Nanobody designs against the PH domain of actin filament-associated protein 1-like 2

Our target was the PH domain of actin filament-associated protein 1-like 2 from Xenopus laevis. The site combined a leucine-rich helix face with a neighbouring strand carrying an aspartate and a proline.

The target sequence: ALETSNYLNVLINSQWKSRYCCIKDGQLHFYQDRNKTKNAAQPVSLIGCDIIPQPTQDHLYSFRILQNGEELATLEAKSSEDMGHWLGLLLLESG

The starting binder, a 113-residue nanobody: DVQLQASGGGSVQAGGSLRLSCVASQNIDSMPVGGWYRQVPGSQRERVALIVDPRTAYAGSVEGRFTISRDNAKNSIYLQMNNLKPEDSAVYYCRALGLGDYWGQGTQVTVSS

Modelled complex:
């Protein structure tokens, strides 16, 4: 089974920030670190979402979470393997 | 650049079966998400099945009747469709998703009552 929690870079106000991201009960949660003592953003619902890769020269492993055409988040994985892992987990939860 | 070729569609009577195939032009091991979607003219494309080995997920309307599978040695993604209903009629599109996001050209499935 694939890990449902780990650090990802999250694009917040045009800046990439590292957040501890957790999938739970059909939602993606964002915490400042693995201790989960502080929520860093509102959770996003994954129900009915789609995931779109958005590679750029500086951010090869970036992707967007969309729901009804609206972007809920932009994230960046640490590697190709990590990206594939997260795309699969997020899409499986969306359905 | 990966190209996906979908095939196996056709016309069948309600209750019949079809097997859709999606063959990639090159190795797709780096695209861990495989999928099948369908679209009726005038509607948005809807997700039918996903495979992220070993896990699968299905739209509620097809669960128990459709089976998605994948054979990386053949660069292929399959959809076995059993007990077909007229509401399953659509163009079916395969998808391979990872670093890239690739779609097949579609294959028509038509189910007559």

Every structure and binding effect I describe was computed, not measured. Numbering runs sequentially along each chain and follows no antibody scheme.

At the start, the binder's CDR1 and CDR2 lay against target helix residues G84, L87, G88, L91 and L92, while framework R47 hydrogen-bonded to target S94. In CDR3, R95 formed a salt bridge with target D50, and L97 and D101 rested on target P53.

1. Per the model, A57R in CDR2 moved binding upward from the start. Alanine had only grazed target L92; arginine lay against it, and binder L50 now reached it too. The long aliphatic stem of arginine probably helped cover that leucine. This design became the running best.

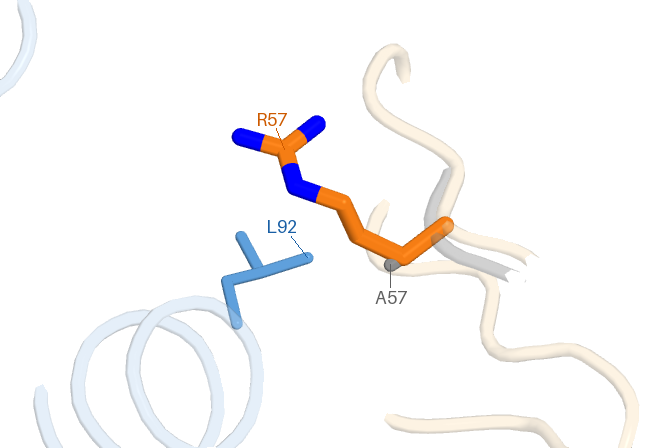
A57R beside target L92, with the old side chain gray, the new one orange and target residues blue. In every panel, a dashed line is a polar contact in that particular model; some don't hold up in repeat predictions, and the text doesn't count them.

2. L99H in CDR3 yielded a binder predicted to grip about as firmly as the running best. Leucine had touched target Y61, S80 and M83, whereas histidine met L60 and Y61. Apparently one set of contacts substituted for the other. The edit was not kept.

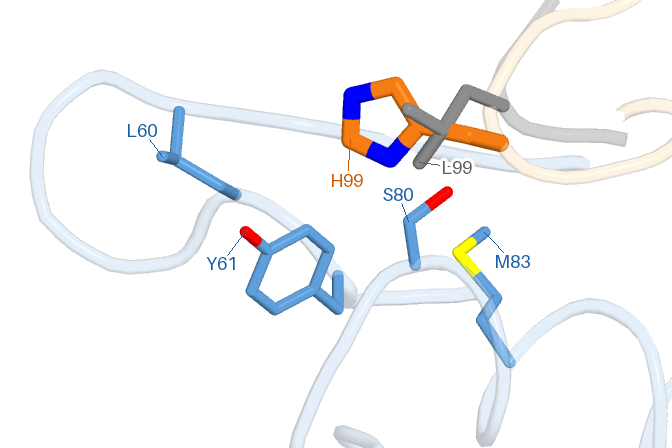
L99H with target L60, Y61, S80 and M83.

3. According to the structural model, D101P in CDR3 greatly decreased binding. Aspartate had rested on target P53, but the new binder could not be placed reliably. Proline may have distorted the loop by restricting its backbone. D101 stayed.

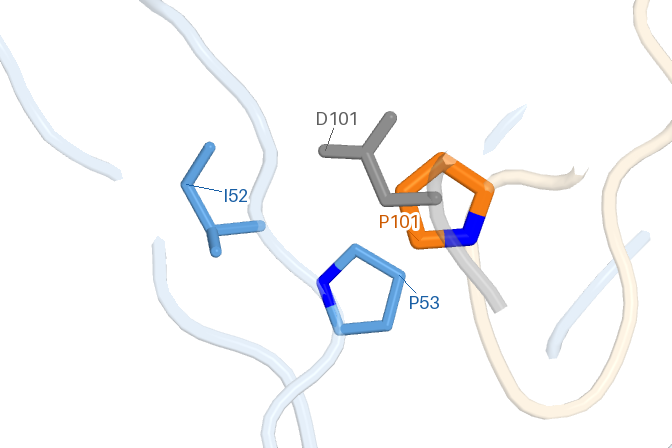
D101P with target I52 and P53.

4. When V33Q in CDR1 and L97F and G100P in CDR3 were introduced, the predicted complex was weaker. The binder shifted: Q33 left target L87 and L91 for G84, F97 moved from target P53 onto the helix, and position 100 still only brushed P53. Binder R95 lost its salt bridge. No single edit could be blamed, and all were dropped.

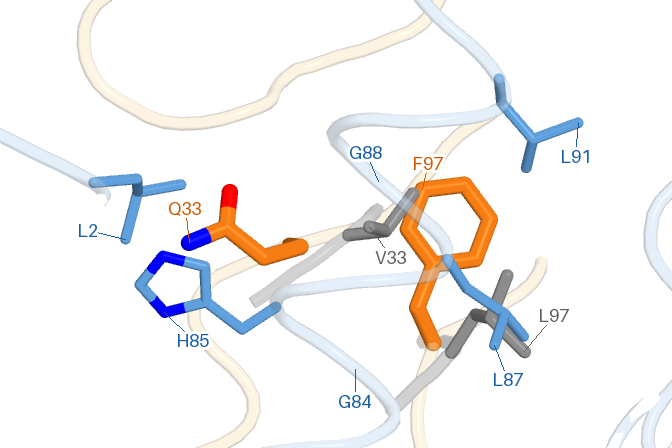
L97F and V33Q with target G84, L87, G88 and L91, the old binder laid onto the new pose.

5. Next came R57L in CDR2; binding dropped, per the model. Leucine still touched target L92, but binder L50 no longer did. Hydrophobicity alone seemed insufficient here, and arginine's reach or polar tip may have mattered. R57 stayed.

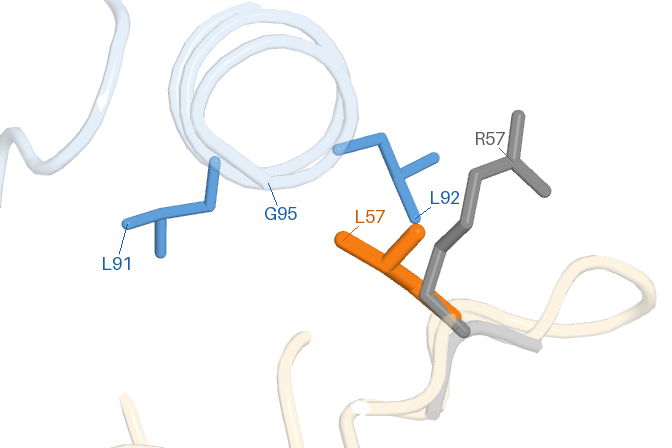
R57L with target L91, L92 and G95.

6. The prediction was that R55F in CDR2 weakened binding sharply. Both side chains lay against target L2 and L92, so the contacts did not explain the loss. Perhaps the position needed arginine's charge or flexibility. The edit was discarded.

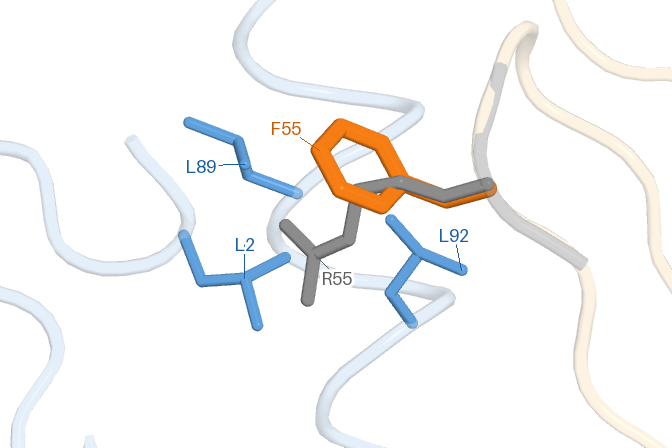
R55F with target L2, L89 and L92.

7. Per the model, binding moved downward after P32A, L50F and D101S, one edit in each CDR. A32 still met target G84, but F50 lost leucine's hold on target L91 and L92, and S101 only skimmed target P53. The ring may have fitted poorly, though the effects could not be separated. None was kept.

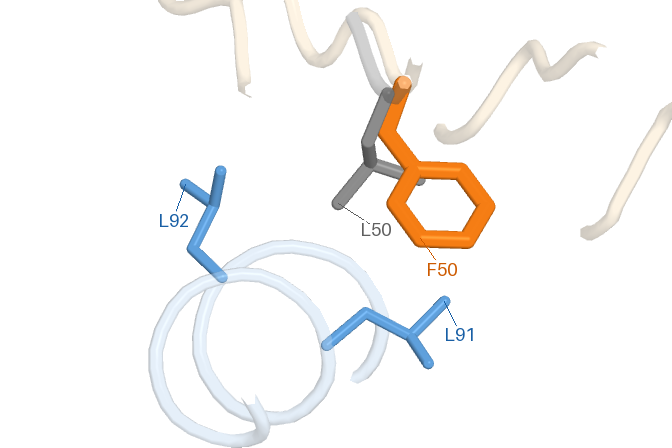
L50F with target L91 and L92.

8. R95K in CDR3 yielded a binder expected to grip far less firmly. The salt bridge to target D50 vanished, and lysine merely grazed target L91. Binder V33 and V52 also lost helix contacts. Since the charge was unchanged, I infer that arginine's longer reach and forked hydrogen-bonding group mattered. R95 stayed.

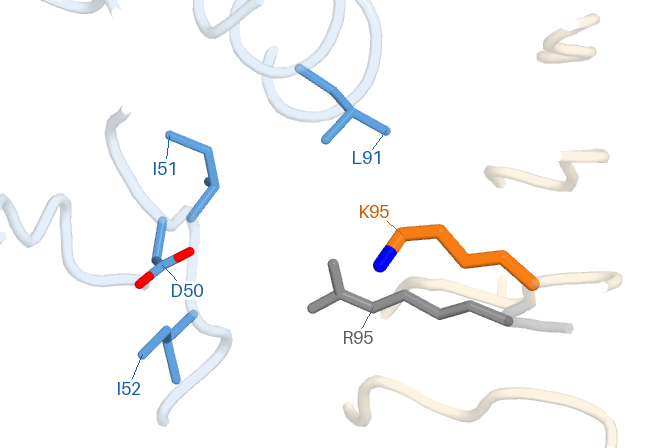
R95K with target D50, I51, I52 and L91.

9. According to the structural model, I28L and V33I in CDR1, with L99F in CDR3, increased binding. Position 28 made no lasting contact either way. I33 kept target L87 and L91 and added G88, while F99 kept target Y61 and S80 but lost M83. Binder L97 gained target L87. Fuller coverage of the helix plausibly helped, although this design isolated no edit. All three entered the running best.

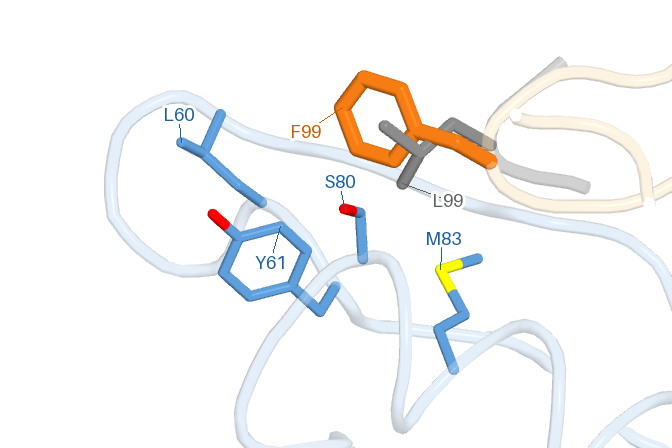
L99F with target L60, Y61, S80 and M83.

10. When L97V was introduced in CDR3, the modelled complex was much weaker. Valine kept target P53 but lost L87, and the hydrogen bonds from binder R47 to target S94 and binder R95 to the target I51 backbone disappeared. In this setting, the shorter side chain may have unsettled the wider interface. L97 stayed.

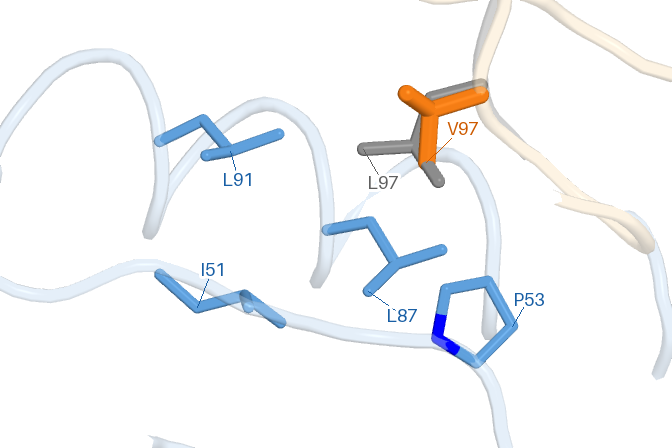
L97V with target I51, P53, L87 and L91.

11. The next design tried I33P in CDR1; predicted binding dropped. Proline retained target L87 and G88 but lost L91, and binder P32, R95 and L97 also gave up contacts. With these neighbours, proline seemed to cover the helix less well. The edit was set aside.

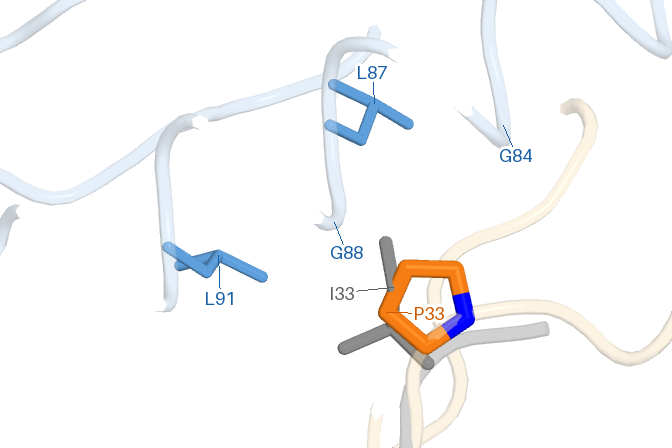
I33P with target G84, L87, G88 and L91.

12. The prediction was that M31D and I33P in CDR1, with L97V in CDR3, left binding about unchanged. Position 31 had no stable contact before or after. P33 lost target G88 but held L87 and L91, and V97 added target L91 to P53 and L87. So two individually harmful edits were tolerated in this combination, perhaps through repacking or an indirect effect of D31. The running best stood.

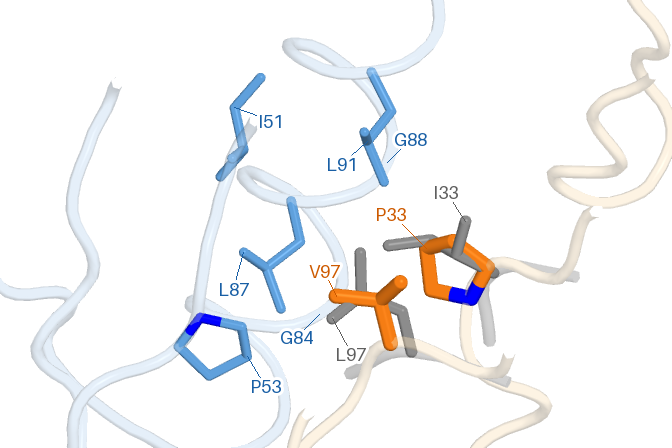
L97V and I33P with target P53, L87, G88 and L91.

13. Per the model, G98M in CDR3 moved binding downward. Glycine had lightly brushed target P53, M83 and L87; methionine settled against S80 and G84. Meanwhile binder P32 lost target G84, binder L97 lost target L87, and binder R95 lost its hydrogen bond to target I51. The added bulk probably displaced its neighbours. G98 stayed.

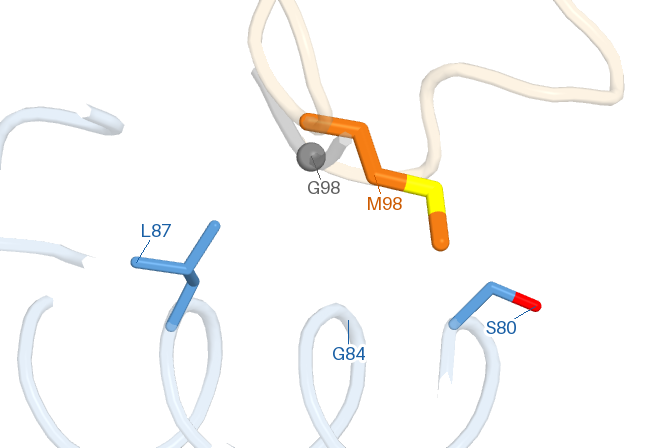
G98M with target S80, G84 and L87.

14. G100R in CDR3 yielded a binder predicted to grip more firmly. Both residues only grazed target P53, so the contacts offered no explanation. Replacing glycine might have steadied the loop, or the charge might have acted at a distance. This became the running best.

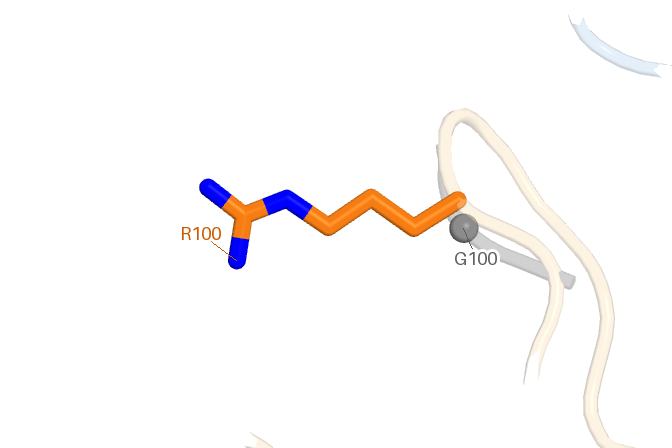
G100R, with no target residue close enough to be drawn.

15. According to the structural model, L50P, R55P and R57F together greatly decreased binding. All three original CDR2 residues had touched target L92, with R57 also hydrogen-bonding to its backbone. The variant had no dependable placement. Two prolines may have disrupted the local backbone, but individual effects were unresolved. All were dropped.

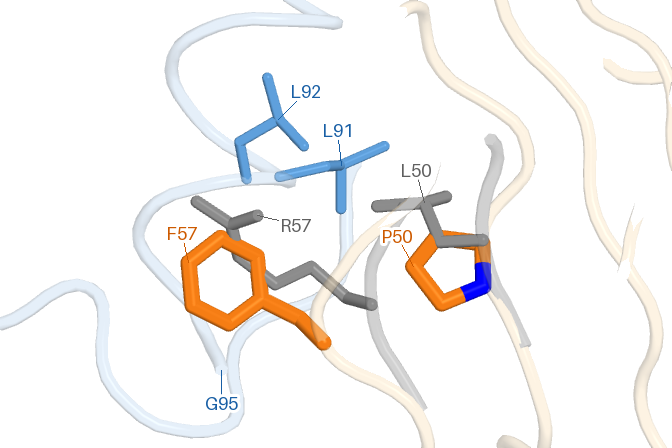
R57F and L50P with target L91, L92 and G95, the variant laid onto the earlier design's pose.

16. When F99L restored the original CDR3 leucine, the computed complex was about as tight. Phenylalanine had touched target S80 in the running best; leucine met Y61 and M83. This suggested that the gain in design 9 owed more to its CDR1 edits. F99 stayed.

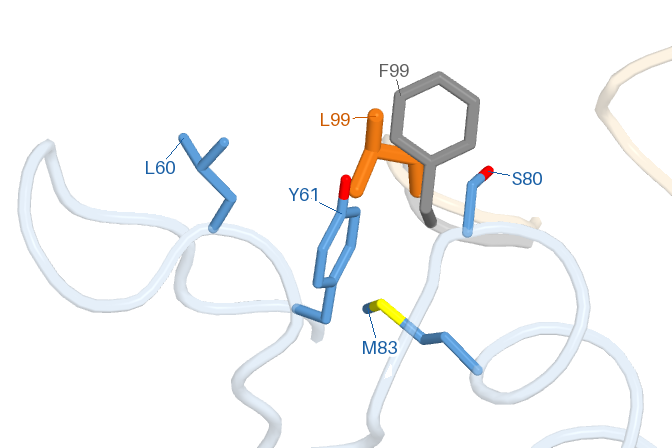
F99L with target L60, Y61, S80 and M83.

17. D101G was tried in CDR3; binding dropped steeply, per the model. Glycine scarcely reached target P53, where aspartate had rested, although binder F99 gained target L60. Removing the side chain may have cost both contact and loop shape. D101 stayed.

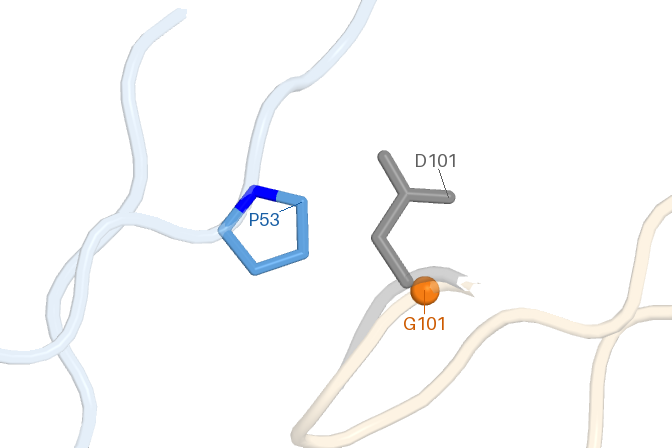
D101G with target P53.

18. The prediction was that F99Y in CDR3 left binding essentially unchanged. Tyrosine kept target S80 and added Y61, but neither that contact nor the hydroxyl brought an evident benefit. The edit was not carried forward.

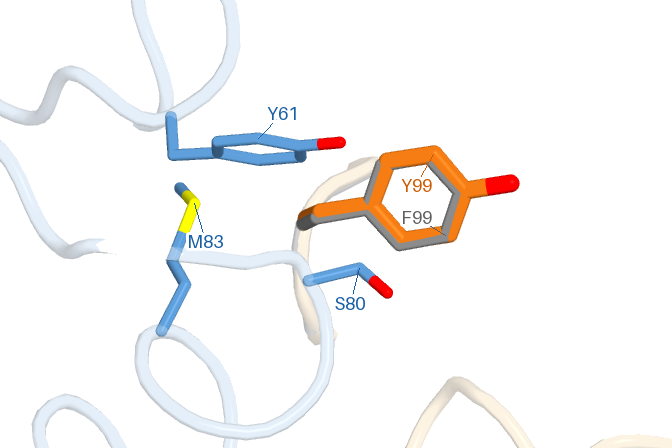
F99Y with target Y61, S80 and M83.

The overall best was design 14, carrying I28L, V33I, A57R, L99F and G100R. It was predicted to bind far better than the start, with a confidently modelled interface.

Its sequence: DVQLQASGGGSVQAGGSLRLSCVASQNLDSMPIGGWYRQVPGSQRERVALIVDPRTRYAGSVEGRFTISRDNAKNSIYLQMNNLKPEDSAVYYCRALGFRDYWGQGTQVTVSS

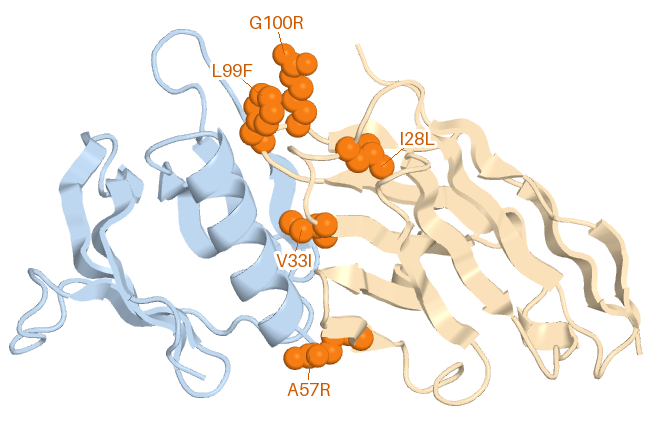
The whole final complex, with the target pale blue, the binder pale orange and side chains that differ from the start as orange spheres.

So what did this target want? Along its helix, the predictions favored aliphatic coverage: binder I33 and L97 over target L87, and binder L50 and V52 around target L92. Beside that leucine, they preferred arginine to phenylalanine at binder position 55, and to alanine or leucine at 57. Binder P32 on target G84 and the hydrogen bond from binder R47 to target S94 completed this face.

At the strand, the predictions favored binder R95 paired with target D50, and binder D101 against target P53. Within CDR3 they preferred glycine to methionine at 98 and arginine to glycine at 100, while 99 accepted leucine, histidine, phenylalanine or tyrosine. They argued against lysine at 95, proline or glycine at 101, and either I33P or L97V alone, though the cost of those last two depended on the edits around them.